Client: A tryptophan on one of the target's strands lies against my minibinder's helix, and I want to understand what the surface around it needs. The target is an invasion associated locus B family protein from Reyranella.

Target sequence: MVVKSVLAGLCLAGLSSMAMAQGDPQPYGKGFDSWNFSRVKEASGVTNCRAFRRVGGRDDIMAMRTDGYSYLSVRAEGRNGKFPKSIVVPLREPANGMQWDITIAADGKRMWVALPPAAIEIIAAKGGYSMLLGGSEDRDDVNLGKSAPAAWKRVKECVVASGG

Starting binder, 85 residues: MRRIEYELPAYPGMNHEEAIMELLIKGLKEVMEHGPKLKPGEVIELIIRIKSKGKLYTLNVRVERTKEGRLIAVAELDIEEIEEQ

This is the structural model for those sequences.
């Protein structure tokens, strides 16, 4: 007469079948307009808050960490042997029109670029940015959509909620 | 032209994207530190490395202030397989 303990096991199995987040990244609030949100504690101990959007195979990210650093990322495969080498940002007129290219990394499939959070806020407000391929003037435009400012706001809220 | 080299520690459990991100963040810090100090026409090169999980990640950042006062930072990422005996 020990059948009772078996039913407890089934209830736990039912909980594991719910659409709960598994692994390192955890959802952060409900998504909207193809934007979804997550946070993950990285090996360094910071929390990385991400807005991500998968439209037409592009796979866009806007992110900020609890230590105040922020970045953009996008799937960016090379074309005719040309890979992203820089981006064009709408910061052309910050404080007397100074313009600078920014540090990026590309591994042949994805581009990452670290930017000040204020730069990402302007990019979100304008709805996108452009990549310059292979150091040439060939451009590949990234369209973040009309909801990019709201998505960036959610990222900032996630950072604050996570101790940033 | 100045050349500054950095070797960053890998954290336990650091994955591919985290390694790239640590390089980029260090690169941004050093661009923000050194870039505004460049006189027109000056160039510096920042070389930042992480060894993690059998790979050597190297970010080479060339920072230039043009004659017109524009700051330009161009980075290249290189990833090499390495093997410990």

Consultant: The structures and binding effects here are all inferred by computation, and none is an observation. That tryptophan is target W112. Your binder's first helix covers it, while its fourth strand runs along target Q99 to A106. Each variant is compared with the parent, meaning the best design so far.

Client: What about K29→M + I72→Y? In the binder, helix residue K29 rests on target Y69, and strand residue I72 on target D101.

Consultant: The pair is predicted to destabilize the complex severely. No reliable pose emerges, so the contacts cannot show which substitution is responsible.

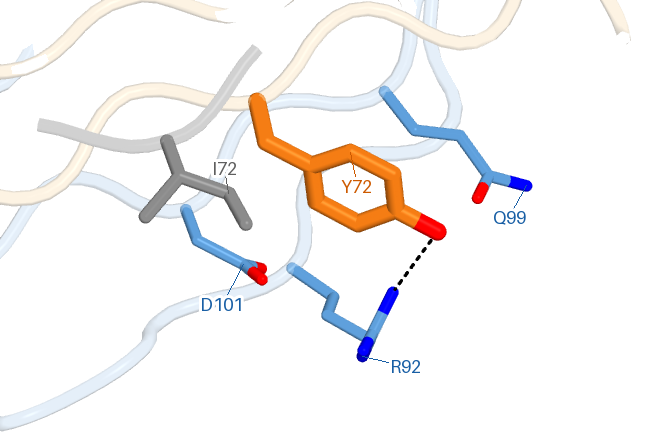
I72→Y near target R92, Q99 and D101, with the old side chain gray, the new one orange and target residues blue. In every panel, a dashed line is a polar contact in that particular model; the text follows the consensus of the predictions, so the two can differ.

Client: And M14→R? That loop methionine only grazes target A43.

Consultant: Predicted binding is essentially unchanged, and the parent stays. Arginine grazes A43 too, suggesting a peripheral position. Elsewhere, binder E22 loses its salt bridge to target R65, and binder R70 nears the like charge of target R92.

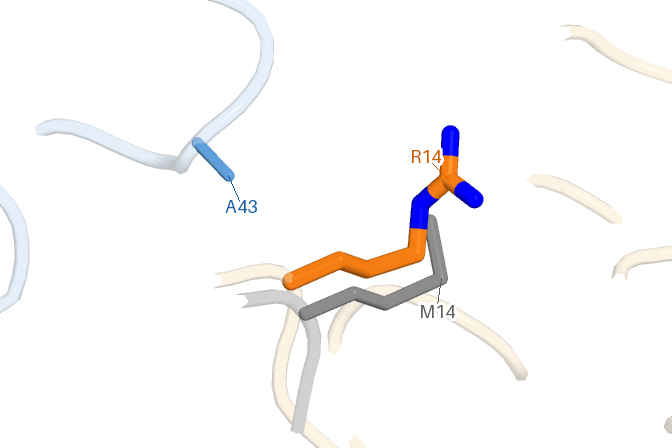
M14→R beside target A43.

Client: Binder E17, on the helix, forms a salt bridge with target R50 and lies against W112. What does E17→L do?

Consultant: It is expected to reduce affinity. Leucine still meets W112 but cannot pair with arginine, which probably explains the cost. The pose shifts, and new contacts from binder A73 and V74 to target T103 apparently fail to compensate.

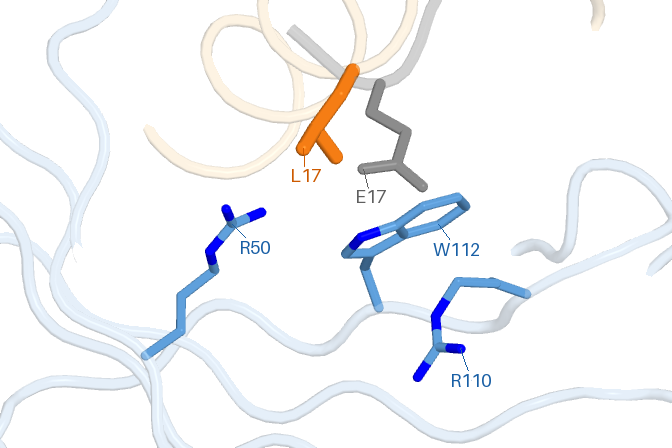
E17→L with target R50, R110 and W112.

Client: How about E22→Y + L28→Y? On the helix, E22 pairs with target R65, and L28 touches target A114 and L115.

Consultant: This variant is predicted to impair binding. Binder Y22 finds no lasting partner, Y28 lies against target Y69 and P116, and binder E17 comes off W112. The missing salt bridge may not be the whole reason, since M14→R loses it without an evident penalty.

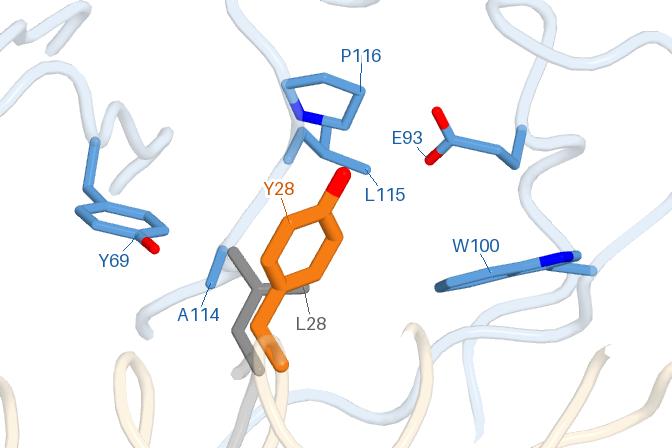
L28→Y among target Y69, A114, L115 and P116.

Client: What of E18→D? This helix glutamate touches target E42, despite their like charges, and hydrogen-bonds to the backbone of target A43.

Consultant: It is predicted to diminish binding sharply, leaving no dependable pose. Aspartate keeps the charge but is one methylene shorter, so it may fall short of that backbone.

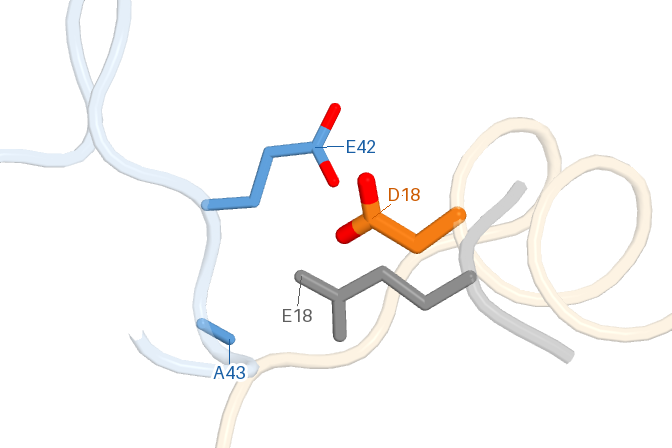
E18→D beside target E42 and A43.

Client: Take A19→L + R70→N. A19 on the helix has no stable target contact, and R70 on the strand leans on target Q99.

Consultant: Expected affinity is about the same, so neither is kept. L19 still has no partner, and N70 just brushes Q99. Neither side chain seems to contribute much in this parent.

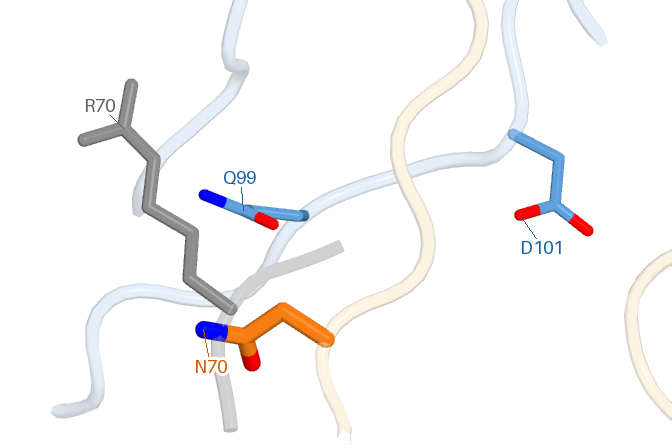
R70→N near target Q99 and D101.

Client: And A73→S? The backbone of this strand alanine hydrogen-bonds to the backbone of target D101.

Consultant: That substitution is predicted to stabilize the complex, and the variant becomes the parent. Serine bonds to the backbone of target I102, while binder L28 and M32 settle against D101. Its small hydroxyl probably suits a target strand with backbone groups available for bonding.

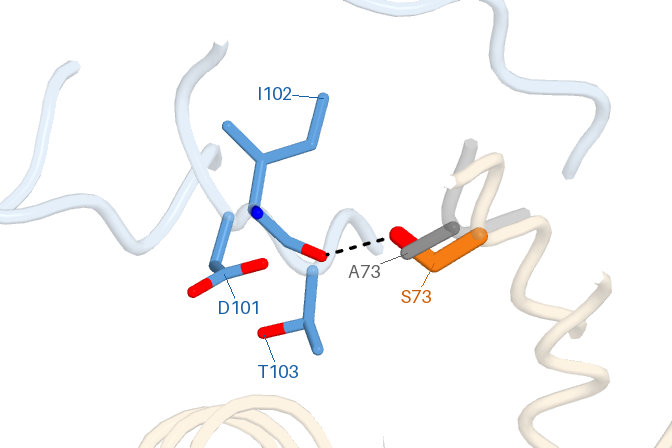
A73→S alongside target D101, I102 and T103.

Client: What happens with E17→D + E18→L? In this parent, E17 rests on target W112, and E18 still touches target E42 and bonds to A43.

Consultant: Together they are expected to reduce affinity greatly, and the binder cannot be placed with confidence. Leucine removes a like-charge pairing, but its side chain cannot hydrogen-bond, while aspartate shortens the reach at 17. Either could matter.

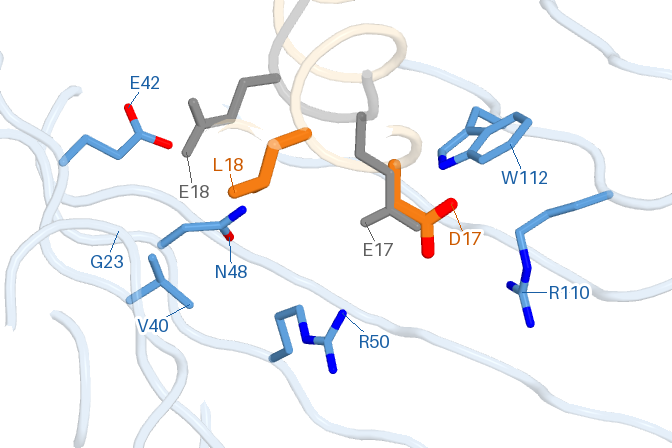
E17→D + E18→L with target E42, R50 and W112.

Client: How does V31→G + R70→N fare? V31 on the helix contacts target D101, and R70 now skims target E93.

Consultant: The combination is predicted to diminish binding. Neither new residue holds a contact, and binder A75 leaves target I104, although binder E76 gains a salt bridge to target K85. Glycine is the likelier cause, since it removes packing and favors helices poorly, but it is not tested alone.

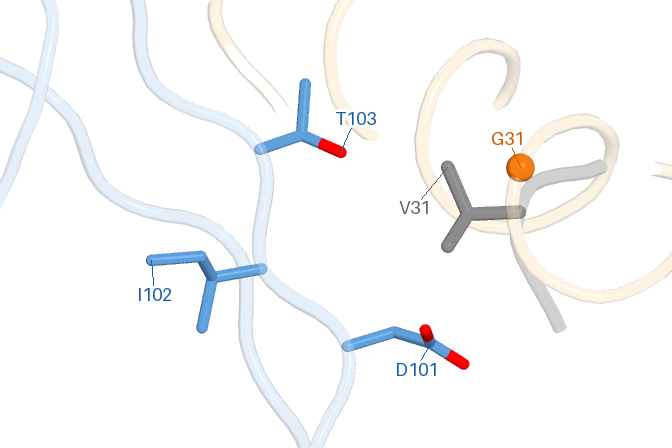
V31→G near target D101, I102 and T103.

Client: Consider I4→F + M21→V. I4, on the first strand, has no regular target partner, while M21 on the helix lies against target Y71 and W112.

Consultant: This pair is predicted to improve binding, and both carry forward. F4 makes no steady contact either, and V21 keeps only Y71. A compact side chain may seat the helix better, or phenylalanine may help the binder's own fold; the contacts do not settle it.

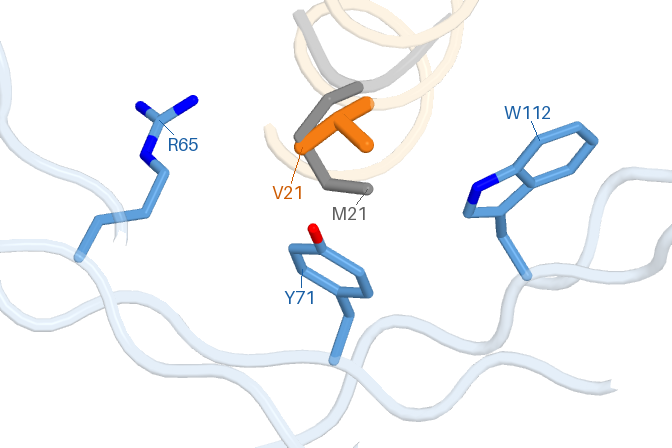
M21→V with target R65, Y71 and W112.

Client: Then V21→F + V74→K? V21 touches target Y71, and V74 on the strand touches target V88.

Consultant: They are predicted to impair binding badly. F21 spreads across target R65, Y69, S70 and Y71, while binder I25 loses its hold on that arginine. K74 still meets V88. The ring may crowd the helix, and lysine may be a poor neighbor for valine, so touching more residues is no guarantee of a better fit.

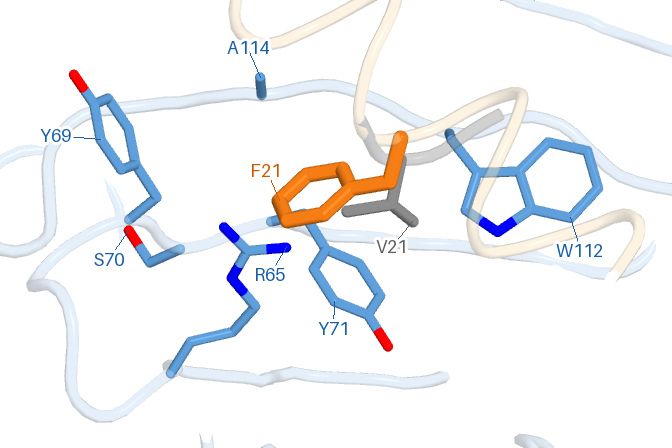
V21→F among target R65, Y69, S70 and Y71.

Client: What about L24→Y + I25→Q, in mid-helix? L24 nestles among target T103, I104, A105 and W112, with a backbone hydrogen bond to T103. I25 rests on target R65 and Y69.

Consultant: These are predicted to destabilize the complex greatly, with no trustworthy pose. Tyrosine may be too bulky for the leucine's niche, and glutamine too polar to replace isoleucine, though their effects cannot be separated.

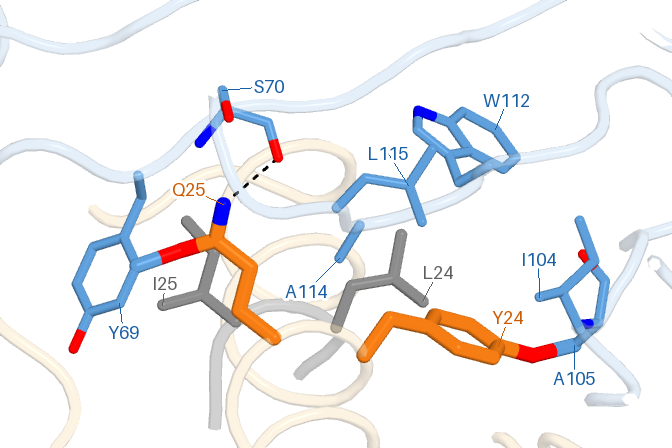
L24→Y + I25→Q with target Y69, I104, A105 and W112.

Client: And M32→E + A75→L? M32 on the helix contacts target D101. A75 on the strand only brushes target K85, S86, I87 and I104.

Consultant: This variant is expected to enhance affinity and becomes the parent. L75 packs against target V89 and T103 and pairs its backbone with target I87. Binder L71 and V31 engage target L91, and binder H16 meets W112. Leucine plausibly fills space that alanine leaves empty, helping the strands pair. E32 sits by the like-charged D101, which looks unfavorable, but neither substitution is isolated.

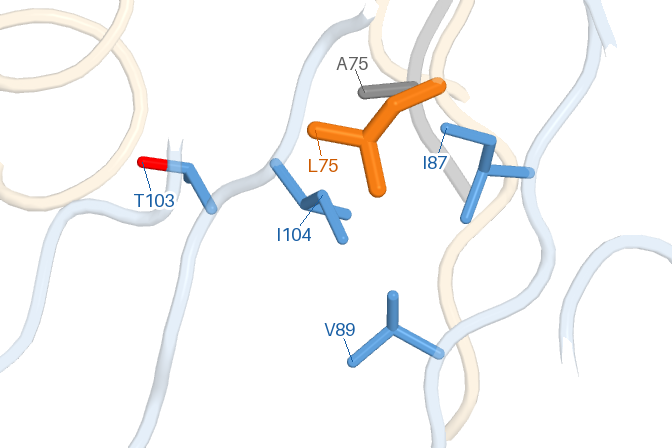
A75→L among target I87, V89, T103 and I104.

Client: What does L71→I do? This strand leucine lies against target L91, and its backbone hydrogen-bonds to target L91, E93 and N96.

Consultant: It is predicted to diminish binding steeply. Isoleucine keeps no stable contact, and binder H16 and V31 lose target W112 and L91, respectively. Although the two side chains are isomers, branching next to the backbone may spoil the fit that supports the strand pairing.

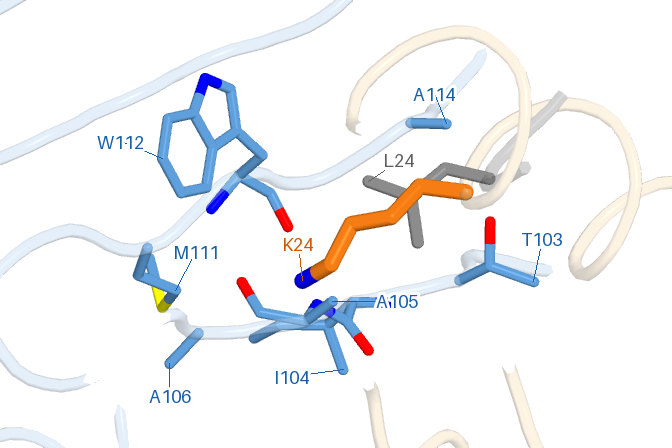
L71→I, with the old binder laid onto the new pose.

Client: How about E18→V + L24→K? E18 still touches target E42 and bonds to A43, and L24 occupies its niche beside target W112.

Consultant: The pair is expected to reduce affinity drastically, and no convincing pose remains. Valine has no side-chain group to bond with A43, and lysine would bring a charge into a largely nonpolar spot. Both are plausible causes.

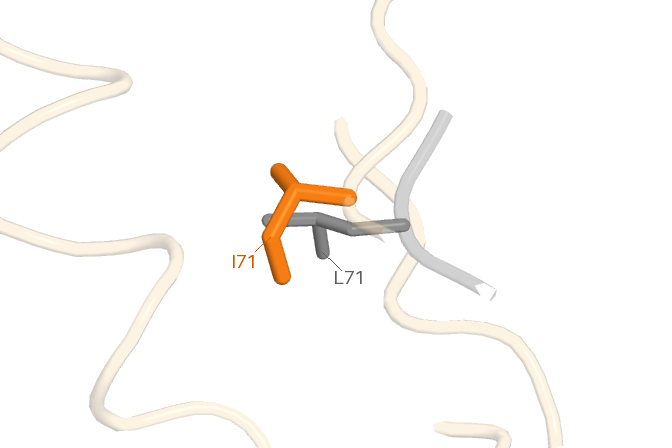
L24→K, laid onto the earlier design's pose, with target T103, I104, A105 and W112.

Client: And L24→N alone, replacing the leucine that touches target T103, I104, A105 and W112?

Consultant: That is predicted to impair binding. Asparagine only skims target A105, W112, V113 and A114. The pose shifts, with binder L28 sliding from target D101 and I102 to L115 and P116. A smaller, polar side chain probably cannot anchor the helix, which fits a preference for leucine's shape and hydrophobicity across the variants here.

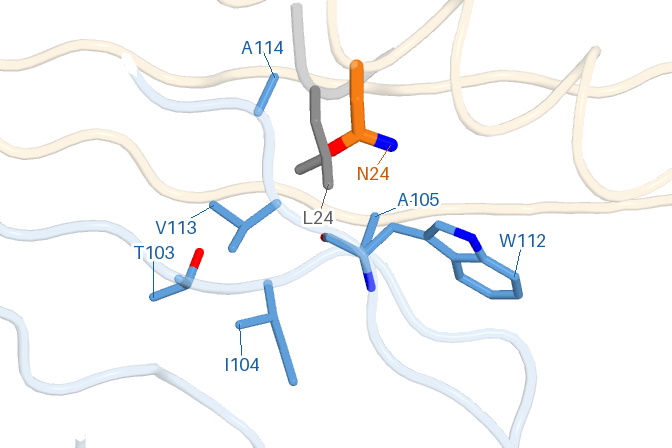
L24→N near target T103, A105, W112, V113 and A114.

Client: What of K29→L + I72→L? K29 rests on target Y69, and I72 now lightly touches target V89, P90 and L91.

Consultant: They are predicted to destabilize the complex markedly. L29 retains Y69, but L72 has no lasting contact. Binder L24 and L71 lose hydrogen bonds to target T103 and E93, and binder H16 leaves W112, though binder P12 gains a bond to target Q22. The local changes do not readily explain so broad a disturbance.

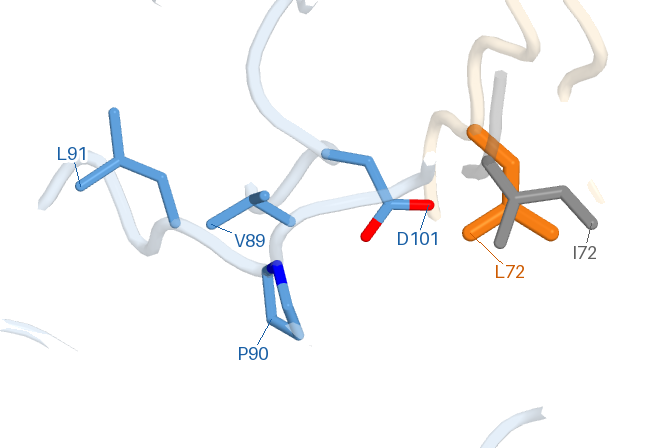
I72→L near target V89, P90, L91 and D101.

Client: Which design comes out best overall?

Consultant: The one carrying I4→F + M21→V + M32→E + A73→S + A75→L. That set is predicted to boost binding greatly over the start, and its interface is modelled with confidence.

Final sequence: MRRFEYELPAYPGMNHEEAIVELLIKGLKEVEEHGPKLKPGEVIELIIRIKSKGKLYTLNVRVERTKEGRLISVLELDIEEIEEQ

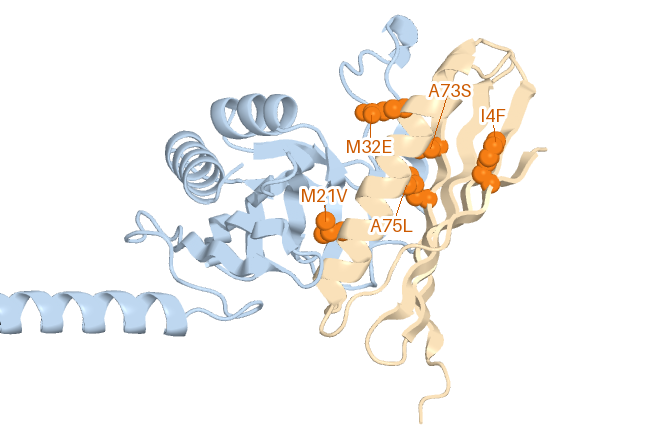
The whole final complex, with the target pale blue, the binder pale orange and side chains that differ from the start as orange spheres.

Client: So what does this target want from a binder?

Consultant: The predictions favor a helix fitted over target W112 and a strand paired with target I87 to L91. On the binder's helix, they favor leucine at 24, flanked by aliphatic packing from V21, I25, L28 and V31. Glutamate suits 17 and 18, where it can reach target R50 and the backbone of target A43. On the binder's strand, they favor leucine at 71, a small hydrogen-bonding serine at 73 and probably leucine at 75, with binder E76 and D78 forming salt bridges to target K85.

They argue against shortening E18, making 17 hydrophobic, putting a polar residue at 24 or swapping L71 for isoleucine. Paired substitutions also cast doubt on aromatic rings at 21, 24 and 28, glycine at 31, and replacing K29 and I72 together. Even substitutions that look conservative deserve care, because side-chain length and branching appear to matter as much here as chemical class.